# Mutating a minibinder against a Dictyobacter RNA methyltransferase domain protein

The target is the RNA 2-O ribose methyltransferase substrate binding domain-containing protein from Dictyobacter.

Target sequence: MEKQHHTQTEQHQRFSGFSDTIITHRTNPKIKQIRALLKSSERERTGLALVEGLRLVTEALRSPQRVRHLLVAPELLRSLHGQALLQEQRQKRLPCLYVSSEVFQSFSRKDNPQGIIVETHQRPDRRLHLKAEQPIVSGCGHK

Starting binder: QSEAKAAALFRFRMMMLASKIGTPPARRLYREFMRVASRFEASSDPEERRRLLAELERILAEMERMYEEAKRRQ

In silico complex, binder last:
């Protein structure tokens, strides 16, 4: 006889229609994919990049159609600005992934991360008729 | 500090619950929670921080009860 293993966490997920689960394992396949983006060859292969830090994430979110996921470590997101940004993007239905501080640190480039990263598509090839007004890829800056 | 991590997780859960309930009472409770959370972040007194953390947990429990009531009314 199985206990109700899905009581608290799954109950919230059912009503929201999206996952509120915090990913705690570094071996999670999605986390492995994210961590692989620290390598330039993987960014080139996939066309994806990671943008870290409140300032750069705010800039990247001006082009929400390029954002694949907003990655958040709730334990690390202590800034009121960062929390307001997260709330705004959730209201806009941006896809969000939530991770433990340990998992976040496995793909962060900062010693004291702010708990927020954007996984985003990079700019298309410039030789097309597109203008170069779209931002380019991962930054190392953060506040 | 484990207290700072706990407070951050309480804030996250409050945000998620308030969004799901979506009523004026839930938004008011969320604002009350955030006022207490701001005082927690501004305090360097260990005893005050422990009291504020306990208050955050109490308000979260109240929001969770509100959520369960809202589910029964759907």
């Amino acid at each position: 006889m199985e206990k109700q293993h899905h009581t608290q966490t799954e109950q919230h997920q059912r009503f929201s229609g999206f996952s509120d689960t915090i990913i705690t394992h570094r071996t999670n396949p999605k986390i492995k994919q994210i961590r692989a983006l620290l390598k330039s060859s993987e960014r080139e292969r996939t066309g994806l990049a990671l943008v870290e830090g409140l300032r750069l994430v705010t800039e990247a979110l001006r082009s929400p159609q390029r954002v694949r996921h907003l990655l958040v470590a709730p334990e690390l997101l202590r800034s009121l600005h960062g929390q307001a940004l997260l709330q705004e993007q959730r209201q806009k239905r941006l896809p969000c992934l939530y991770v433990s501080s340990e998992v976040f640190q496995s793909f962060s480039r900062k010693d004291n991360p702010q708990g927020i990263i954007v996984e985003t598509h990079q700019r298309p090839d410039r030789r097309l008729h597109l203008k170069a007004e779209q931002p380019i890829v991962s930054g190392c800056g953060h506040k | 500090q484990s207290e700072a991590k706990a407070a951050a997780l309480f804030r996250f859960r409050m945000m998620m619950l308030a969004s799901k309930i979506g009523t004026p009472p839930a938004r008011r409770l969320y604002r009350e929670f955030m006022r207490v959370a701001s005082r927690f972040e501004a305090s360097s007194d260990p005893e005050e921080r422990r009291r504020l953390l306990a208050e955050l947990e109490r308000i979260l429990a109240e929001m969770e009860r509100m959520y369960e009531e809202a589910k029964r009314r759907q």

All structures and binding effects here are computed predictions, not measurements.

## Step 1: Arg11 to Ala and Phe12 to Ser

Q: Do Arg11 to Ala and Phe12 to Ser mature the affinity of the starting binder, our first template?

A: No, they erode predicted affinity. In the binder's first helix, Phe12 rests against target Pro74 and Tyr98, while Arg11 grazes target Leu77, Arg78 and Gln83. With both shortened, the binder cannot be placed reliably. Lost aromatic packing is a plausible cause, though the pair hides each mutation's share.

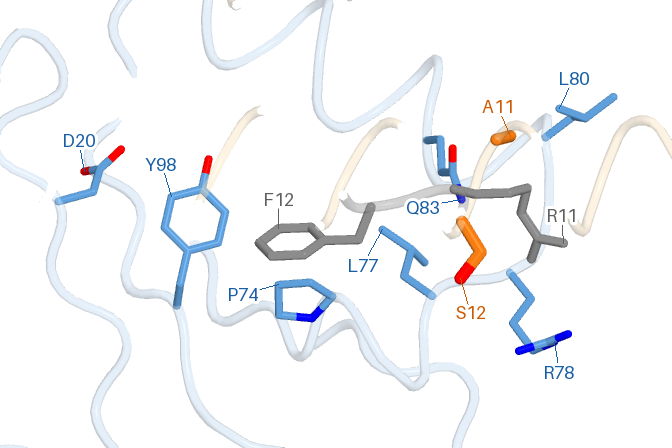
Arg11 to Ala and Phe12 to Ser, with old side chains gray, new ones orange and target residues, including Pro74, Gln83 and Tyr98, blue. Here and below, any dashes link polar atoms that lie close in one sampled model; a bond that most other predictions lack is treated as absent in the text.

## Step 2: Lys5 to Glu and Phe12 to Asn

Q: Where does the variant with Lys5 to Glu and Phe12 to Asn land relative to the template?

A: Below it, with no dependable predicted complex. Binder Lys5 lies against target Glu75, so a glutamate could bring two negative charges together. Asparagine is also a small, polar substitute for the Phe12 ring. Either could hurt.

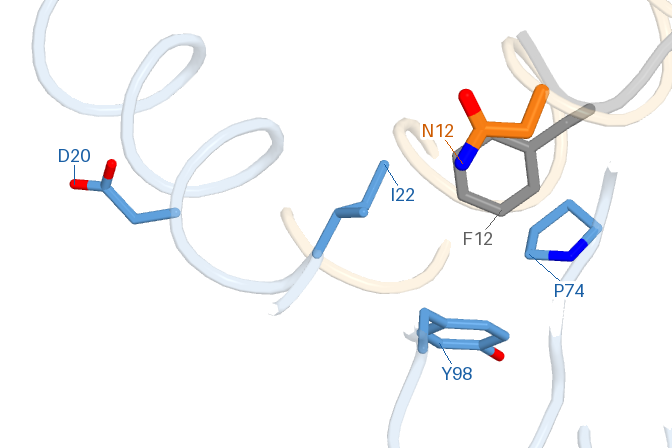
Phe12 to Asn, with target Asp20, Ile22, Pro74 and Tyr98.

## Step 3: Ile59 to Met

Q: Is the binder worse than the template after Ile59 to Met?

A: No, it is predicted to bind better and becomes the template. Neither side chain at this third-helix position holds a target contact, so the effect is presumably indirect. Elsewhere, the backbone of binder Arg11 gains a hydrogen bond to target Gln83, and binder Tyr30 gains one to target Gln87. Binder Lys5 also comes near the similarly charged target Arg78.

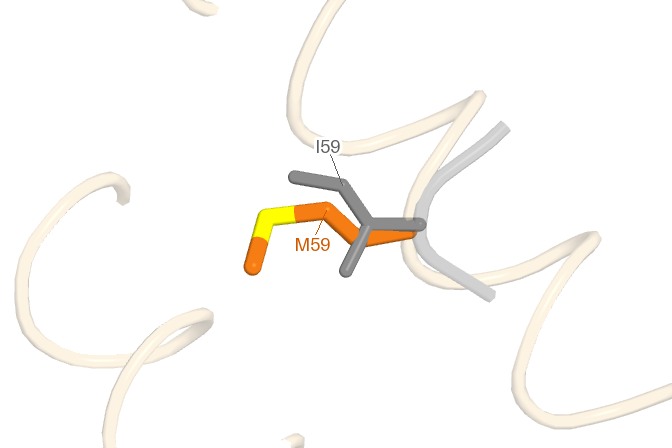
Ile59 to Met, with no target residue close enough to show.

## Step 4: Lys20 to Asn and Glu41 to Met

Q: In deciding what to keep, should we expect worse binding from Lys20 to Asn with Glu41 to Met?

A: No, predicted binding is about the same, and the template stays. Binder Lys20 has already lost its initial salt bridge to target Asp20, and asparagine finds no lasting partner either. In the second helix, Met41 settles against target Leu80, which Glu41 only brushes, without a net benefit.

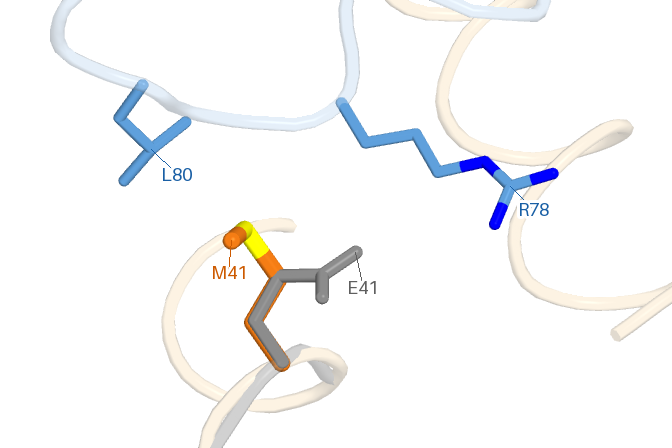
Glu41 to Met near target Arg78 and Leu80, with the old binder overlaid on the new pose.

## Step 5: Gln1 to Trp

Q: Does Gln1 to Trp give a tighter or a looser binder than the template?

A: Looser, according to the prediction. Gln1, at the binder's tip, skims target Arg78, whereas tryptophan makes no stable contact. The binder shifts, and its Arg11 backbone loses the hydrogen bond to target Gln83, which may account for the decline.

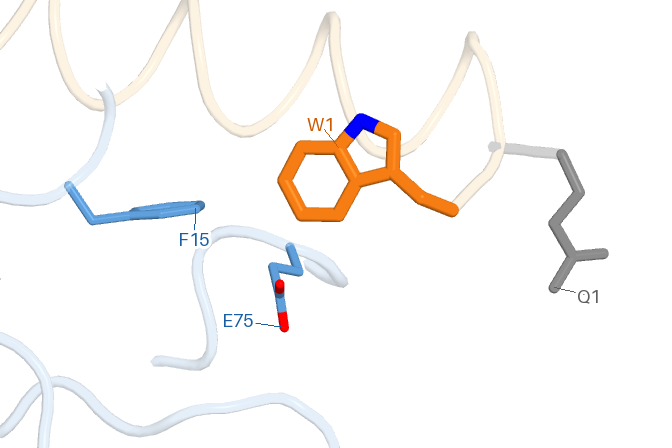
Gln1 to Trp with target Phe15 and Glu75, the old binder overlaid on the new pose.

## Step 6: Arg11 to Ile and Phe12 to Met

Q: Would Arg11 to Ile with Phe12 to Met count as affinity maturation?

A: No, predicted affinity falls sharply, and no convincing binding mode remains. In the template, Arg11 hydrogen-bonds to the backbone of target Arg78, and Phe12 nestles among target Ile22, Pro74, Leu86 and Tyr98. Isoleucine cannot make that side-chain bond, and flexible methionine may fill the patch less well than a flat ring.

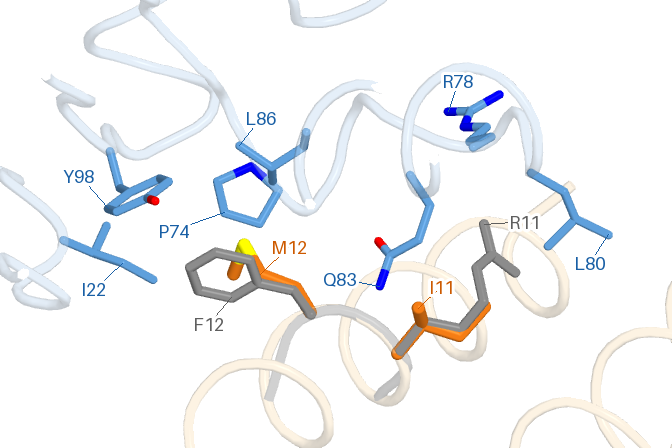
Arg11 to Ile and Phe12 to Met overlaid on the earlier pose, with target residues including Pro74, Arg78 and Tyr98.

## Step 7: Leu9 to Phe and Tyr30 to Phe

Q: Where do Leu9 to Phe and Tyr30 to Phe leave the binder relative to the template?

A: Far below it in predicted binding, with its placement uncertain. Binder Leu9 sits against target Glu75, where a ring might be crowded. Binder Tyr30 loses the hydroxyl that can bond to target Gln87. The two effects cannot be separated here.

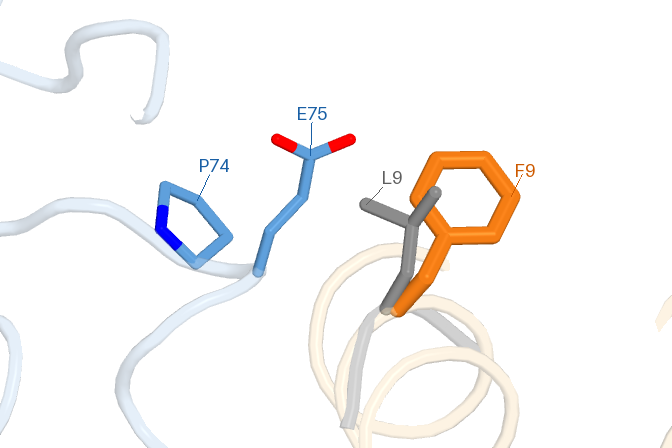
Leu9 to Phe overlaid on the earlier pose, with target Pro74 and Glu75.

## Step 8: Gln1 to Trp and Lys5 to Asn

Q: Is this a worse binder after Gln1 to Trp and Lys5 to Asn?

A: Yes, it is predicted to be much worse and has no trustworthy pose. Trp1 alone does less damage in step 5, so Asn5 appears to add to the loss. The contacts do not explain why, since removing binder Lys5 should ease repulsion from target Arg78.

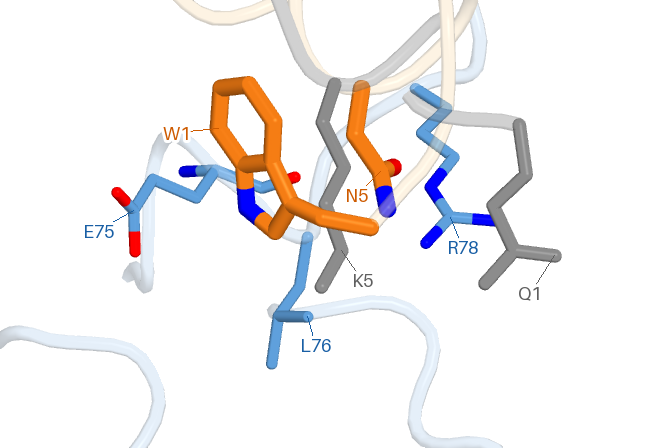
Gln1 to Trp and Lys5 to Asn overlaid on the earlier pose, with target Glu75, Leu76 and Arg78.

## Step 9: Ser19 to Glu

Q: Should the Ser19 to Glu variant bind worse than the template?

A: No, it is expected to bind better, and it is the new template. Ser19, in the binder's first helix, hardly reaches target Arg90. Glutamate is longer and negatively charged, so it both lies along that arginine and forms a salt bridge with it, the likely source of the gain.

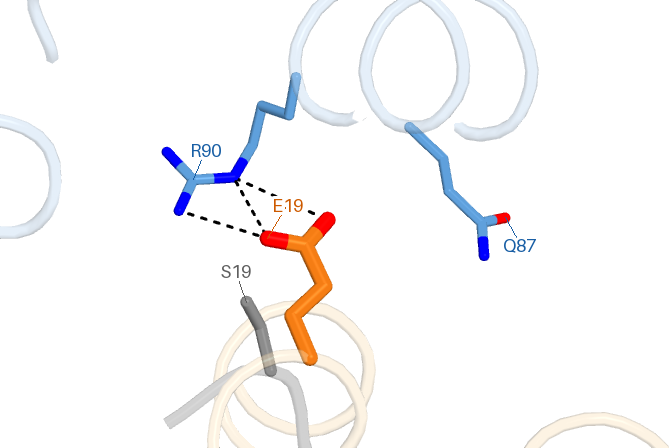
Ser19 to Glu, with target Gln87 and Arg90.

## Step 10: Met16 to Leu and Tyr30 to Ser

Q: Is binding tighter or looser with Met16 to Leu and Tyr30 to Ser?

A: Neither; modelled affinity matches the template, which stays. Binder Leu16 keeps methionine's contact with target Arg90 and trades target Tyr98 for Asp20. Binder Ser30 loses tyrosine's hydrogen bonds to target Gln83 and Gln87, and binder Glu41 leaves target Leu80. Those contacts may be dispensable, or Leu16 may compensate.

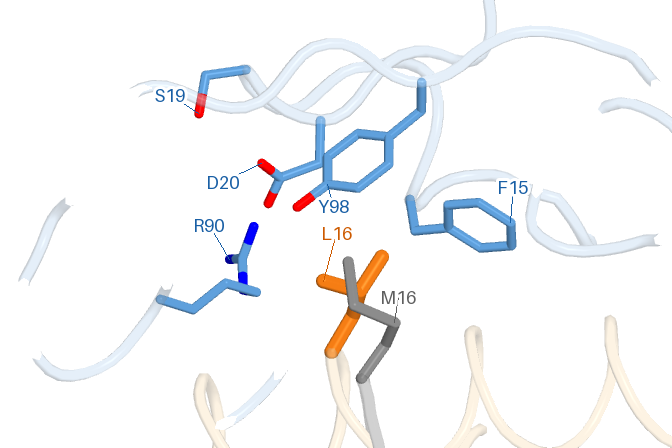
Met16 to Leu, with target residues including Asp20, Arg90 and Tyr98.

## Step 11: Ala37 to Asn

Q: Is Ala37 to Asn an affinity-maturing mutation?

A: No, it erodes predicted affinity severely. Ala37, in the binder's second helix, lightly touches target Leu80, while asparagine holds no contact. Binder Ala8 and Arg11 also lose contacts with target Arg78, and Arg11 comes off Leu80. A larger polar group probably disturbs the fit around this stretch of the target.

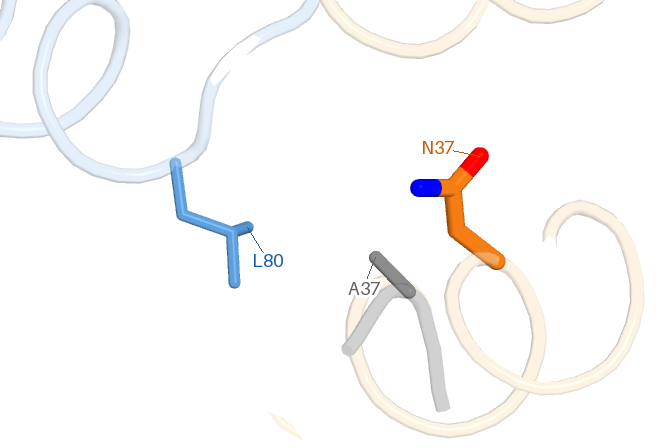
Ala37 to Asn, with target Leu80.

## Step 12: Ala18 to Leu

Q: Where does the Ala18 to Leu variant land relative to the template?

A: On par in the prediction, so it is not adopted. Binder Ala18 has no regular target partner, and leucine only just reaches target Gln87, apparently too lightly to matter.

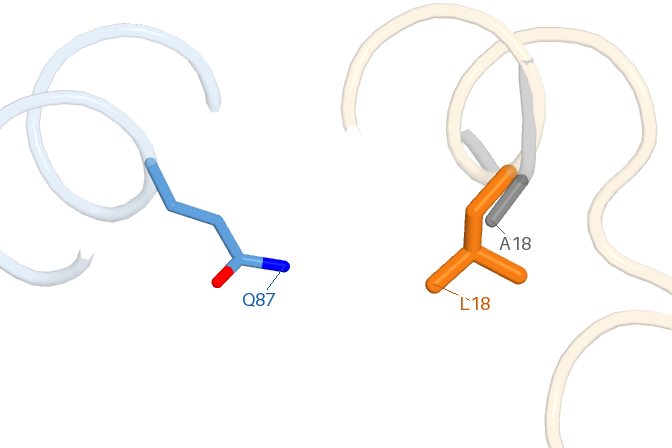
Ala18 to Leu near target Gln87, with the old binder overlaid on the new pose.

## Step 13: Ala4 to Tyr and Ala8 to Ile

Q: Do Ala4 to Tyr and Ala8 to Ile make a worse binder than the template?

A: Yes, computed binding is worse. Both binder alanines face target Arg78. Ile8 preserves that packing, but Tyr4 loses even alanine's faint contact. This end of the first helix may prefer small side chains.

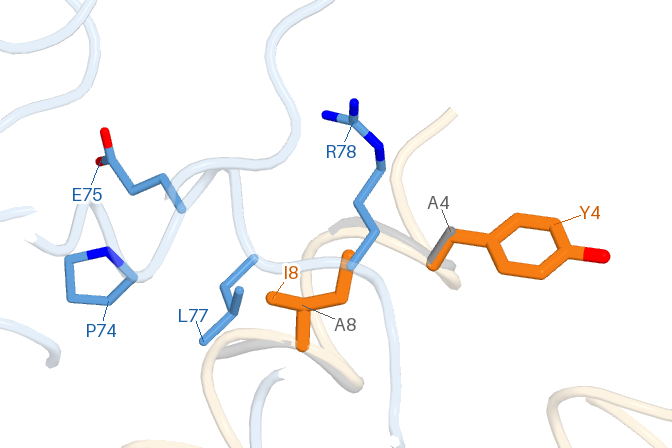
Ala4 to Tyr and Ala8 to Ile with target Pro74, Glu75, Leu77 and Arg78, the old binder overlaid on the new pose.

## Step 14: Phe12 to His and Glu19 to Ser

Q: Should we expect Phe12 to His with Glu19 to Ser to bind worse than the template?

A: Yes, far worse, and the predicted complex becomes unreliable. Binder Ser19 gives up the salt bridge to target Arg90, but earlier templates dock with serine there. That casts suspicion on His12, whose smaller, more polar ring may suit target Pro74, Leu86 and Tyr98 poorly.

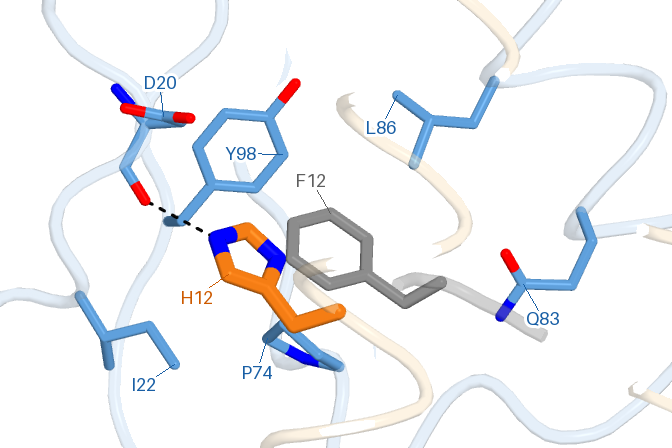
Phe12 to His, with target residues including Pro74, Leu86 and Tyr98.

## Step 15: Ala8 to Tyr

Q: Relative to the template, is the Ala8 to Tyr variant tighter or looser?

A: Looser, as modelled. Tyrosine meets target Arg78 just as alanine does, while binder Tyr30 loses its hydrogen bond to target Gln83. Together with step 13, this suggests that bulk at position 8 unsettles the fit.

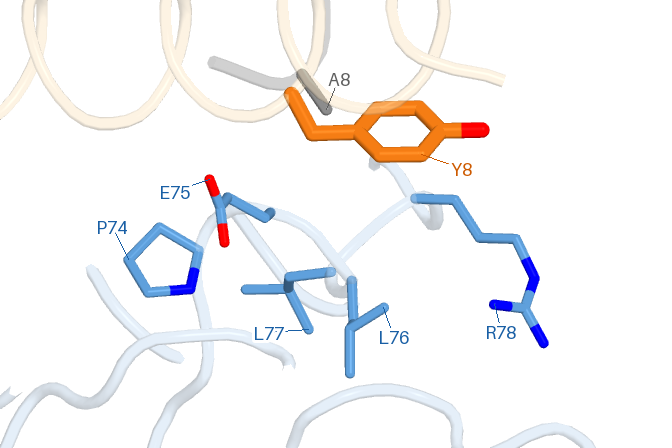
Ala8 to Tyr with target Pro74 through Arg78, the old binder overlaid on the new pose.

## Step 16: Arg11 to His and Ala18 to Leu

Q: Do Arg11 to His and Ala18 to Leu mature affinity?

A: Yes, predicted affinity rises, and both enter the template. Binder His11 leans on target Gln83 but gives up arginine's hydrogen bonds, including those to the backbone of target Leu77 and Arg78. Binder Leu18 again grazes target Gln87. Since Leu18 alone is neutral in step 12, His11 seems to make the difference, at least alongside it.

The benefit may lie in a resettled interface. Binder Glu41 gains a hydrogen bond to the backbone of target Leu80, and binder Phe12 exchanges target Leu86 for Ile22, although binder Tyr30 loses its bond to target Gln83.

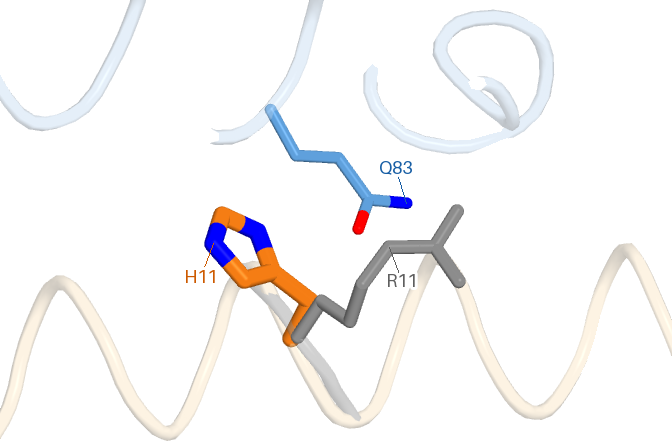
Arg11 to His near target Gln83, with the old binder overlaid on the new pose.

## Step 17: Arg27 to Gln and Glu68 to Phe

Q: Where does the variant with Arg27 to Gln and Glu68 to Phe stand against the template?

A: Above it in predicted binding, so both mutations carry forward. Binder position 27 has no persistent contact before or after. In the third helix, Phe68 lies against target Arg14, whereas Glu68 has no steady partner, and binder Leu17 now meets target Phe18. Aromatic rings pair well with arginine's flat, charged end, which could explain the gain, but neither mutation is tested alone.

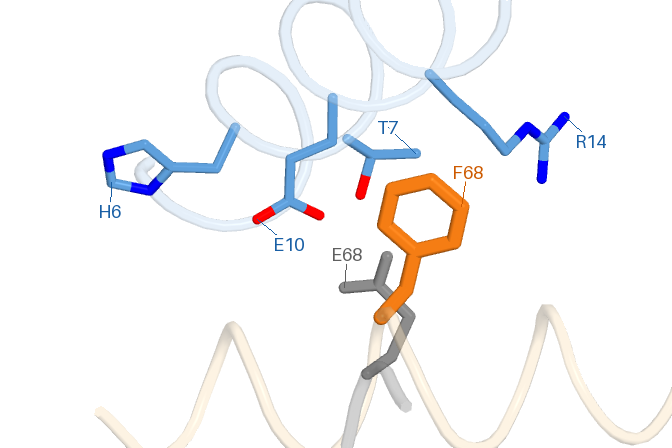
Glu68 to Phe, with target His6, Thr7, Glu10 and Arg14.

## Step 18: Glu41 to Met

Q: Is the binder worse after Glu41 to Met?

A: No, it is predicted to bind about the same, and the template keeps Glu41. Methionine still contacts target Leu80 but loses the hydrogen bond to its backbone, and binder Met34 slips off target Leu80 and Ala84. As in step 4, methionine seems tolerated here.

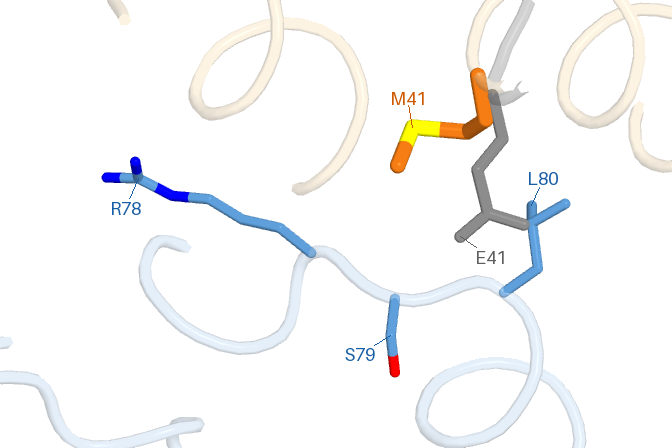
Glu41 to Met, with target Arg78, Ser79 and Leu80.

## Step 19: Glu41 to Leu and Lys71 to Tyr

Q: Should Glu41 to Leu with Lys71 to Tyr bind worse than the template?

A: Yes, the prediction is worse, and the template stands. Binder Leu41 touches target Leu80 without the backbone hydrogen bond, and Tyr71 loses lysine's glancing contact with target Glu10. The binder shifts, parting its Leu17 from target Phe18. Met41 loses the same bond at no net cost, so leucine's branched shape or Tyr71 is the likelier cause.

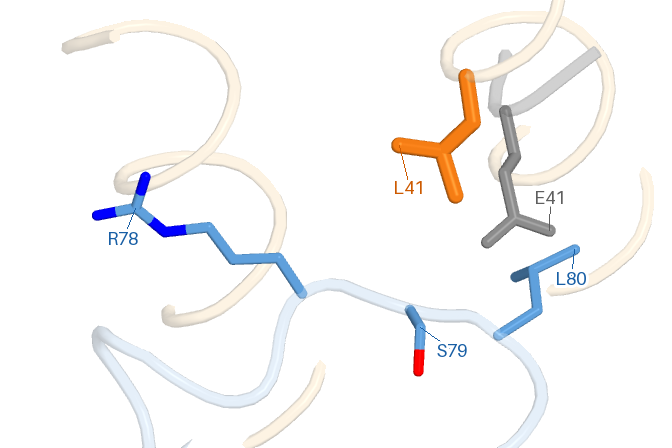
Glu41 to Leu, with target Arg78, Ser79 and Leu80.

## What this target wants from a binder

The best design is the step 17 template, which has a confidently modelled interface and is predicted to bind far better than the start. It carries Arg11 to His, Ala18 to Leu, Ser19 to Glu, Arg27 to Gln, Ile59 to Met and Glu68 to Phe.

Final binder: QSEAKAAALFHFRMMMLLEKIGTPPAQRLYREFMRVASRFEASSDPEERRRLLAELERMLAEMERMYFEAKRRQ

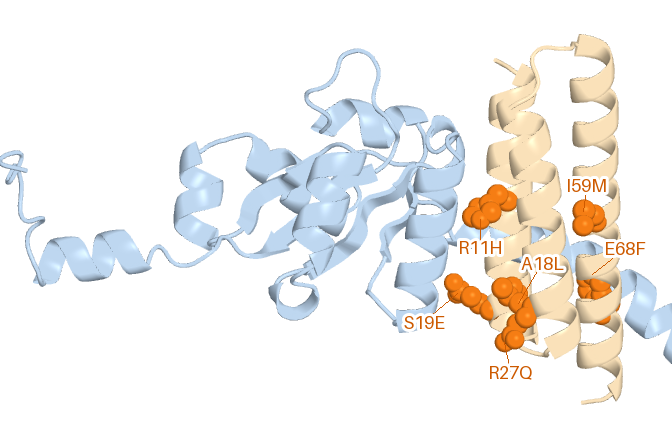
The final complex, with the target pale blue, the binder pale orange and side chains that differ from the start as orange spheres.

The predictions favor an interface built on the binder's first helix. Phe12 covers target Ile22, Pro74 and Tyr98, flanked by nonpolar Leu9 and Met15. An acidic residue at binder position 19 pairs with target Arg90, His11 rests on target Gln83, and small residues at 4 and 8 fit against target Arg78.

In the second helix, they favor a small Ala37 and either glutamate or methionine at 41 beside target Leu80. In the third, they favor Met59, which appears to act indirectly, and an aromatic Phe68 against target Arg14, tested only together with Gln27.

They disfavor bulk at binder position 8, asparagine at 37 and tryptophan at 1. Every variant replacing binder Phe12, Lys5 or Leu9 is also predicted to bind worse, though always with a second mutation. Of the three, the evidence for keeping Phe12 is strongest.